The target, an RHS repeat protein from Deinococcus (possibly a single domain of it): MGGLRVCERGDTTYLLDRSGRVRSLTYARLVPDNRLWVRQSYDRAGRLTGLSVNWSGFAGRLLDVRGSFDARGRLVKETGFRARGVTTPLGSYLRAVPRGLTC

The starting binder, a nanobody: EVKLVESGGGLVQPGGSLRLSCAASGRIVFFLWMGWYRQTPGKQRDLVAGIDFDGLTYYGDSVKGRFTISRDNTKNTVYLQMNSLKPEDTAVYYCAARALRLGEPTTTRYWGQGTQVTVSS

The site lay mostly on the target's strands. It offered nonpolar surface at Val6, Leu15, Ala28, Leu30 and Trp37, positive charge at Arg39 and Arg66, and negative charge at Glu8 and the loop residue Asp11. All structures and binding effects here came from computer prediction, and none was measured at the bench. Numbering is sequential along each chain rather than by an antibody scheme, and every mutation is in the binder.

The first candidate was Arg98Tyr in CDR3, where the arginine had formed a salt bridge with target Glu8 and a hydrogen bond to Thr13. In its presence, predicted binding appeared greatly diminished from the start. No reliable pose emerged, so it is only a guess that the rigid ring fitted poorly here.

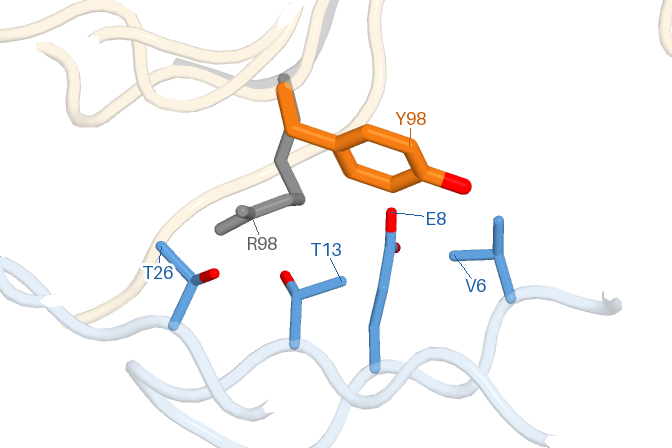
Arg98Tyr laid onto the earlier design's pose, with the old side chain gray, the new one orange, and target Val6, Glu8, Thr13 and Thr26 blue. Dashes in these pictures mark polar contacts in a single prediction; only those that persist from model to model count as bonds in the text.

Leu56Ala shortened a CDR2 side chain that had rested against target Arg39. With it, the binder was predicted to hold the target more firmly, and this became the working design. Alanine still reached Arg39, while salt bridges from binder Asp52 to target Arg39 and binder Asp54 to target Arg66 dropped out. Those losses hardly explain a gain, though the leucine may have been crowding the arginine.

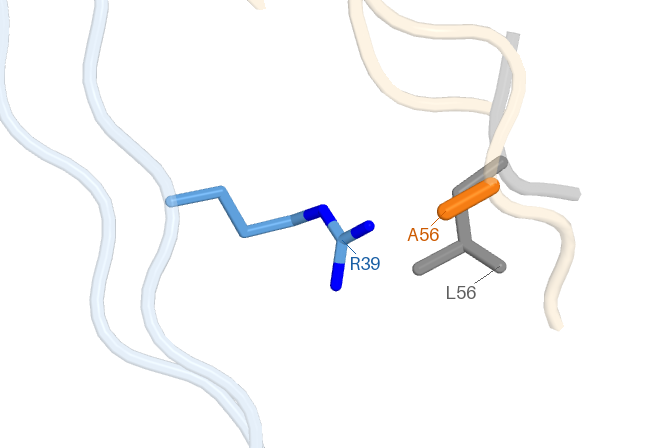
Leu56Ala beside target Arg39.

Phe53His changed a CDR2 ring that had lain against target Arg35, Trp37 and Asn54. The binder bearing it was expected to stick far worse than the working design, and could not be placed with confidence. Histidine is smaller and more polar, and probably made a poor partner for the tryptophan.

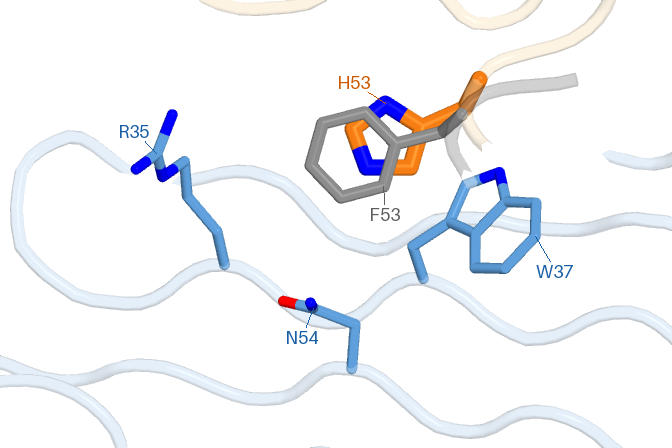
Phe53His with target Arg35, Trp37 and Asn54.

Phe30Tyr/Leu100Phe altered two loops. In CDR1, Phe30 had touched target Ala28, Arg35 and Trp37, while in CDR3, Leu100 had covered target Ala28, Arg29 and Leu30. The pair left a much weaker predicted binder with no dependable pose. Both mutations added bulk near target Ala28, and either could have been responsible.

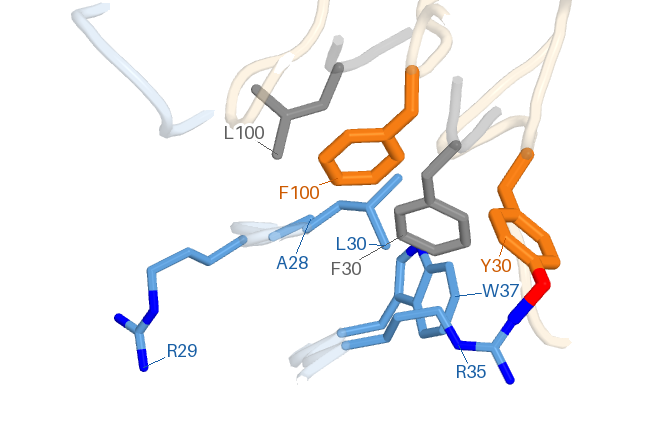
Phe30Tyr/Leu100Phe with target Ala28, Arg29, Leu30, Arg35 and Trp37.

Ile28Gly removed a CDR1 side chain that had only grazed target Leu30. From what the model said, it likely enhanced binding, and it joined the working design. Glycine made equally little contact, but binder Phe30 now reached Leu30, so the loop may have been freer to settle.

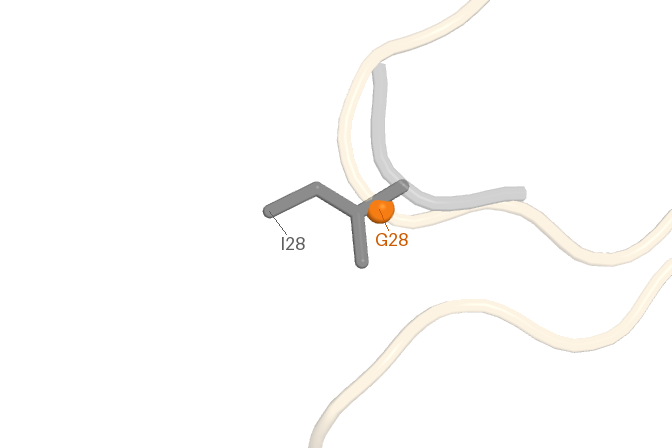
Ile28Gly, with no target residue near enough to draw.

Gly28Leu put a side chain back at that position on the fringe of target Leu30. Computed binding appeared essentially unaffected, and glycine stayed. Leucine also just brushed the target. Since its bulk was tolerated, the earlier gain perhaps came from losing isoleucine's branch next to the backbone.

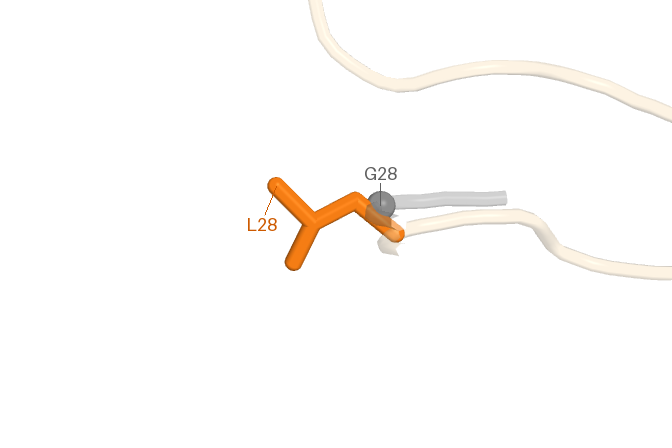
Gly28Leu, with no target residue within drawing distance.

Leu100Phe/Arg109Met replaced the leucine lying on target Ala28, Arg29 and Leu30, along with a CDR3 arginine paired with target Glu8. The modelled binder held the target far less firmly than the working design did. Phe100 touched target Asp11 and Ala28 but no longer Arg29 or Leu30, and Met109 found no lasting partner. A misfitting ring was plausible, though this candidate could not separate that from the lost charge.

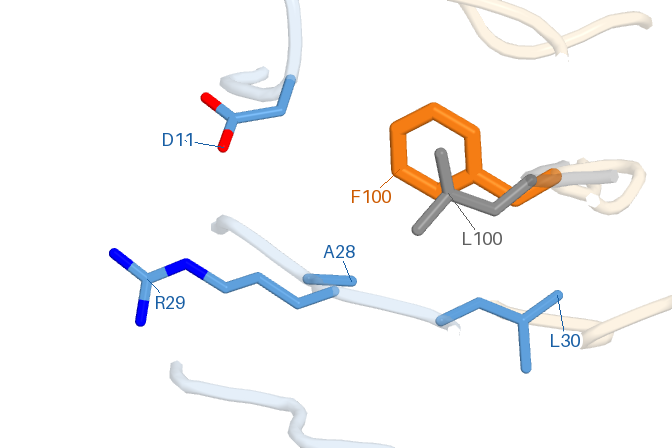
Leu100Phe with target Asp11, Ala28, Arg29 and Leu30.

Asp54Glu/Tyr58Phe made two conservative changes in CDR2. Asp54 had touched target Trp37, paired with Arg39 and hydrogen-bonded to Ser52, while Tyr58 had rested on target Leu4 and Leu15. This binder was predicted to stick far worse than the working design. Glu54 kept those partners and added a salt bridge to target Arg66, but came close to the target's negative Asp64. Phe58 added target Val6. Charge repulsion may have outweighed the additions, although the missing tyrosine hydroxyl could also have mattered.

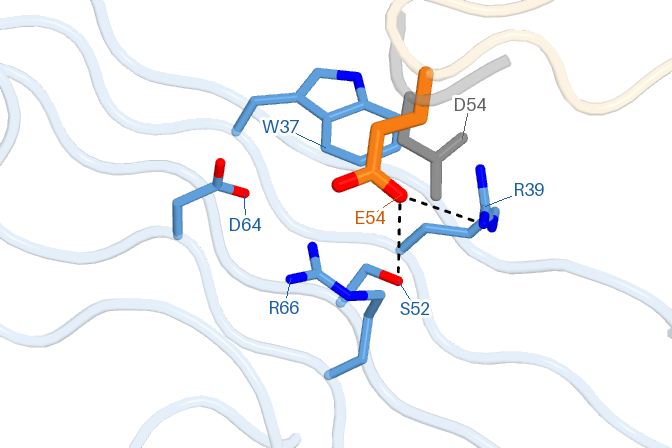
Asp54Glu with target Trp37, Arg39, Ser52, Asp64 and Arg66.

Asp54Gly took the same aspartate from its place among target Trp37, Arg39 and Ser52. It left a weaker binder in the prediction. Glycine scarcely reached Trp37 or Arg39 and made no bond to Ser52. Binder Asp52 picked up a salt bridge to Arg39, apparently too little to compensate.

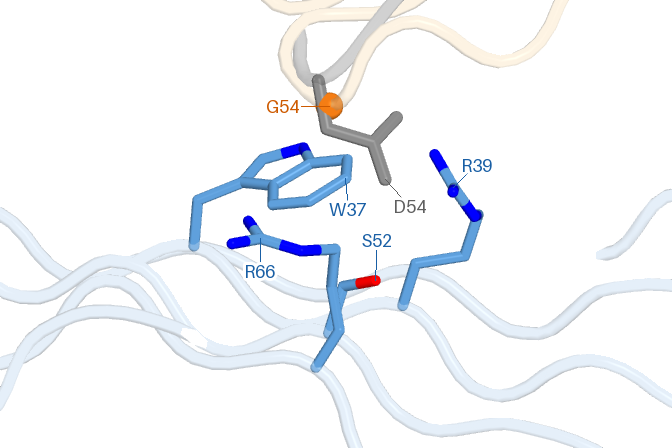
Asp54Gly with target Trp37, Arg39, Ser52 and Arg66.

Arg109Ser exchanged one of the arginines paired with target Glu8 for a small polar residue. According to the model, it likely had no real effect on binding, and it was not kept. Serine made no consistent contact, so this salt bridge seemed dispensable. That shifted suspicion toward Leu100Phe in the earlier Leu100Phe/Arg109Met pair.

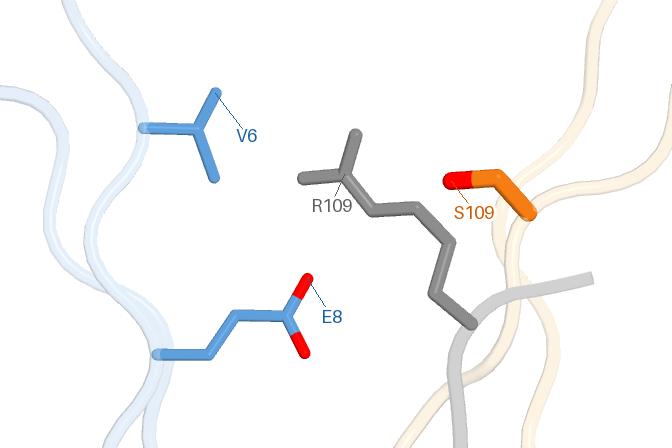
Arg109Ser with target Val6 and Glu8.

Phe53Pro replaced the ring that now sat against target Trp37 and Asn54. In its presence, predicted binding appeared diminished. Proline kept Trp37 but lost Asn54, suggesting that a small nonpolar ring could cover only part of what phenylalanine had.

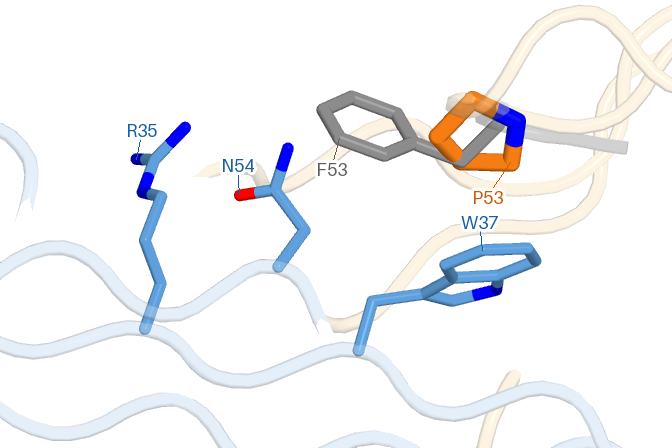
Phe53Pro with target Arg35, Trp37 and Asn54.

Asp54Thr/Thr107Tyr changed the aspartate bonded to target Arg39 and Ser52, plus a CDR3 threonine hydrogen-bonded to the backbone of target Gly10. With both, the binder was expected to hold on far less firmly than the working design. Its pose was too uncertain to read, leaving the lost charge and the added bulk both plausible causes.

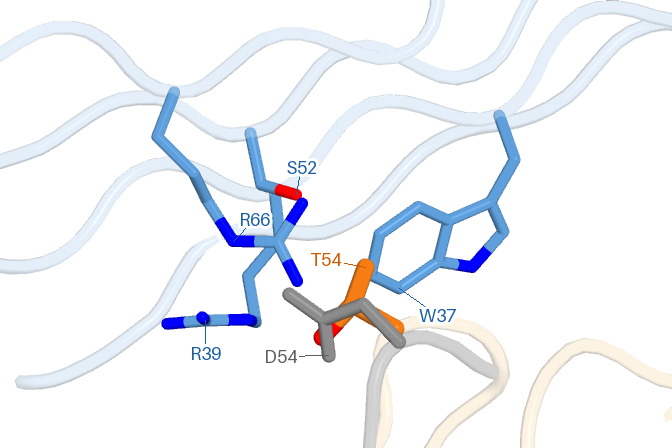
Asp54Thr laid onto the earlier design's pose, with target Trp37, Arg39, Ser52 and Arg66.

Asp52Glu/Pro105Thr lengthened a CDR2 acid lying against target Trp37 and Arg39, and replaced a CDR3 proline that had skimmed target Asp11. This binder was predicted to stick better than the working design, and both mutations were carried forward. Both new residues had the same partners as before, so the contacts did not explain the gain. Longer reach or a more flexible CDR3 might have contributed.

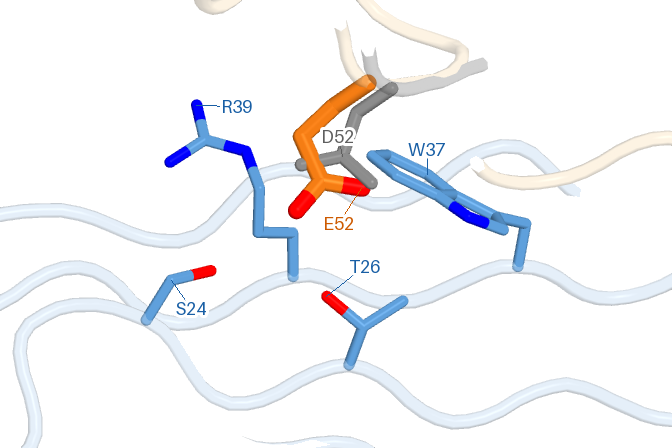
Asp52Glu with target Ser24, Thr26, Trp37 and Arg39.

Arg98Lys swapped the arginine that leaned on and paired with target Glu8 for another positive residue. It left an about equally good predicted binder, and arginine stayed. Lysine retained the salt bridge without the packing, which apparently counted for little.

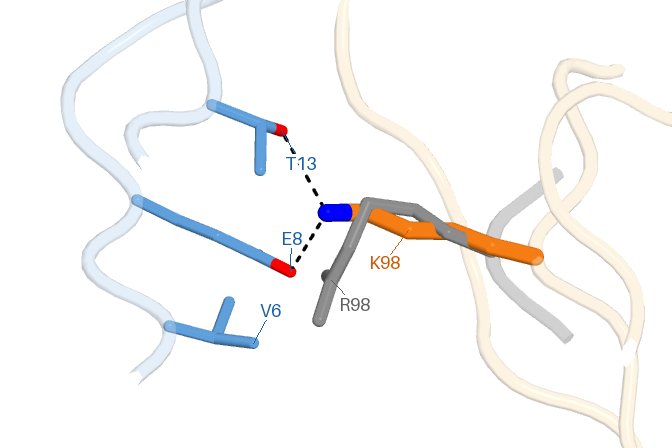
Arg98Lys with target Val6, Glu8 and Thr13.

Leu100Gln put an amide where leucine had covered target Ala28, Arg29 and Leu30. From what the model said, it likely diminished binding severely. Glutamine hydrogen-bonded to the backbone of Ala28 and Leu30 but gave up the packing. Such bonds largely replace ones already made with water, so they probably could not repay the lost hydrophobic burial.

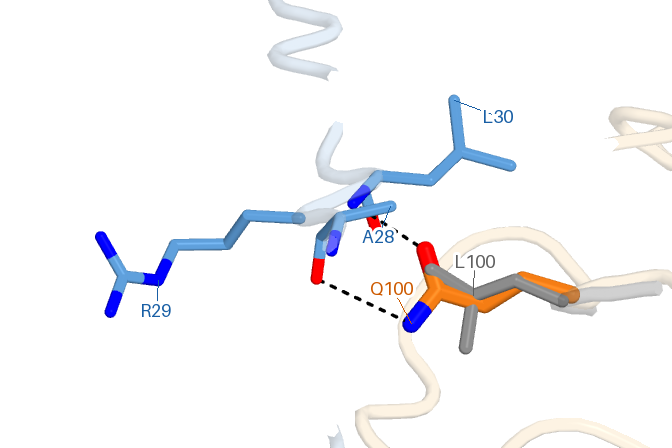
Leu100Gln with target Ala28, Arg29 and Leu30.

In Asp54Gly/Thr107Val, the aspartate had been engaging target Trp37, Arg39, Ser52 and Arg66, while the threonine only brushed target Glu8 and Thr13. With the pair present, computed binding appeared greatly diminished. Gly54 kept just a faint touch on Trp37, and Val107 had no stable contact. Given the earlier result for Asp54Gly alone, the missing aspartate was the likelier cause.

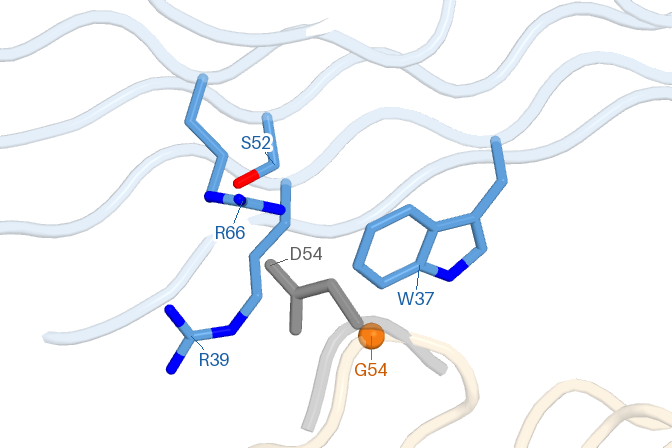
Asp54Gly among target Trp37, Arg39, Ser52 and Arg66.

Trp33Leu/Thr107Val replaced a CDR1 tryptophan that had no lasting target contact, along with that same lightly engaged threonine. The modelled binder held the target more firmly, and both mutations entered the working design. Leu33 packed against target Val6, as binder Arg98 now did. Val107 touched target Asp11, and backbone-to-backbone hydrogen bonds joined binder Val107 to target Gly10 and binder Thr105 to target Asp11. CDR3 seemed to have settled along the target loop, though neither mutation could be credited alone.

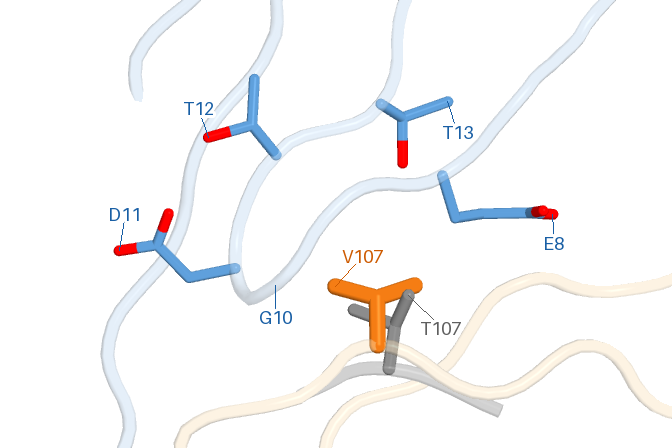
Thr107Val with target Glu8, Gly10, Asp11, Thr12 and Thr13.

Arg98Pro/Leu102Glu changed the arginine on target Val6 and Glu8, and a CDR3 leucine on target Leu30, Val31 and Pro32. This binder was expected to stick about as well as the working design, which stayed unchanged. Pro98 touched Glu8 without a salt bridge, Glu102 kept the leucine's partners, and binder Glu52 gained a hydrogen bond to target Ser24. Positive charge at 98 thus looked optional here, unless the two mutations offset each other.

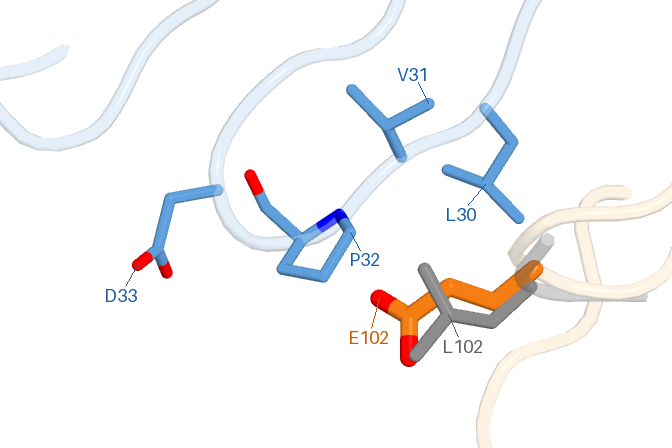
Leu102Glu with target Leu30, Val31, Pro32 and Asp33.

The best design overall carried Ile28Gly/Trp33Leu/Asp52Glu/Leu56Ala/Pro105Thr/Thr107Val. It was predicted to bind far better than the start, with a confidently modelled interface.

Its sequence: EVKLVESGGGLVQPGGSLRLSCAASGRGVFFLLMGWYRQTPGKQRDLVAGIEFDGATYYGDSVKGRFTISRDNTKNTVYLQMNSLKPEDTAVYYCAARALRLGETTVTRYWGQGTQVTVSS

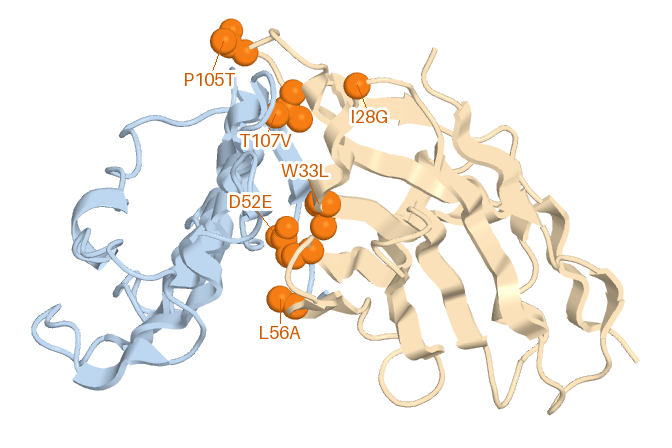
The whole final complex, with the target pale blue, the binder pale orange, and side chains that differ from the start as orange spheres.

Taken together, the predictions favored a binder that covered the target's nonpolar surface with closely fitting side chains. That meant Phe53 against target Trp37 and Leu100 across target Ala28 to Leu30, with binder Phe30 touching both patches. The polar anchor was Asp54, a short acid that reached target Arg39, Ser52 and Arg66. Around this core, the favored designs had alanine at 56 and glycine or leucine at 28. They also had Glu52 with Thr105 and Leu33 with Val107, each supported only as a pair, and in the best design the CDR3 backbone bonded to target Gly10 and Asp11.

The predictions argued against histidine or proline at binder position 53, a polar residue at 100, tyrosine at 98 and removing the side chain at 54. Phenylalanine at 100 and glutamate or threonine at 54 also looked risky, though they appeared only alongside other mutations. The salt bridges to target Glu8 seemed more negotiable, since each was lost in a candidate whose predicted binding hardly changed.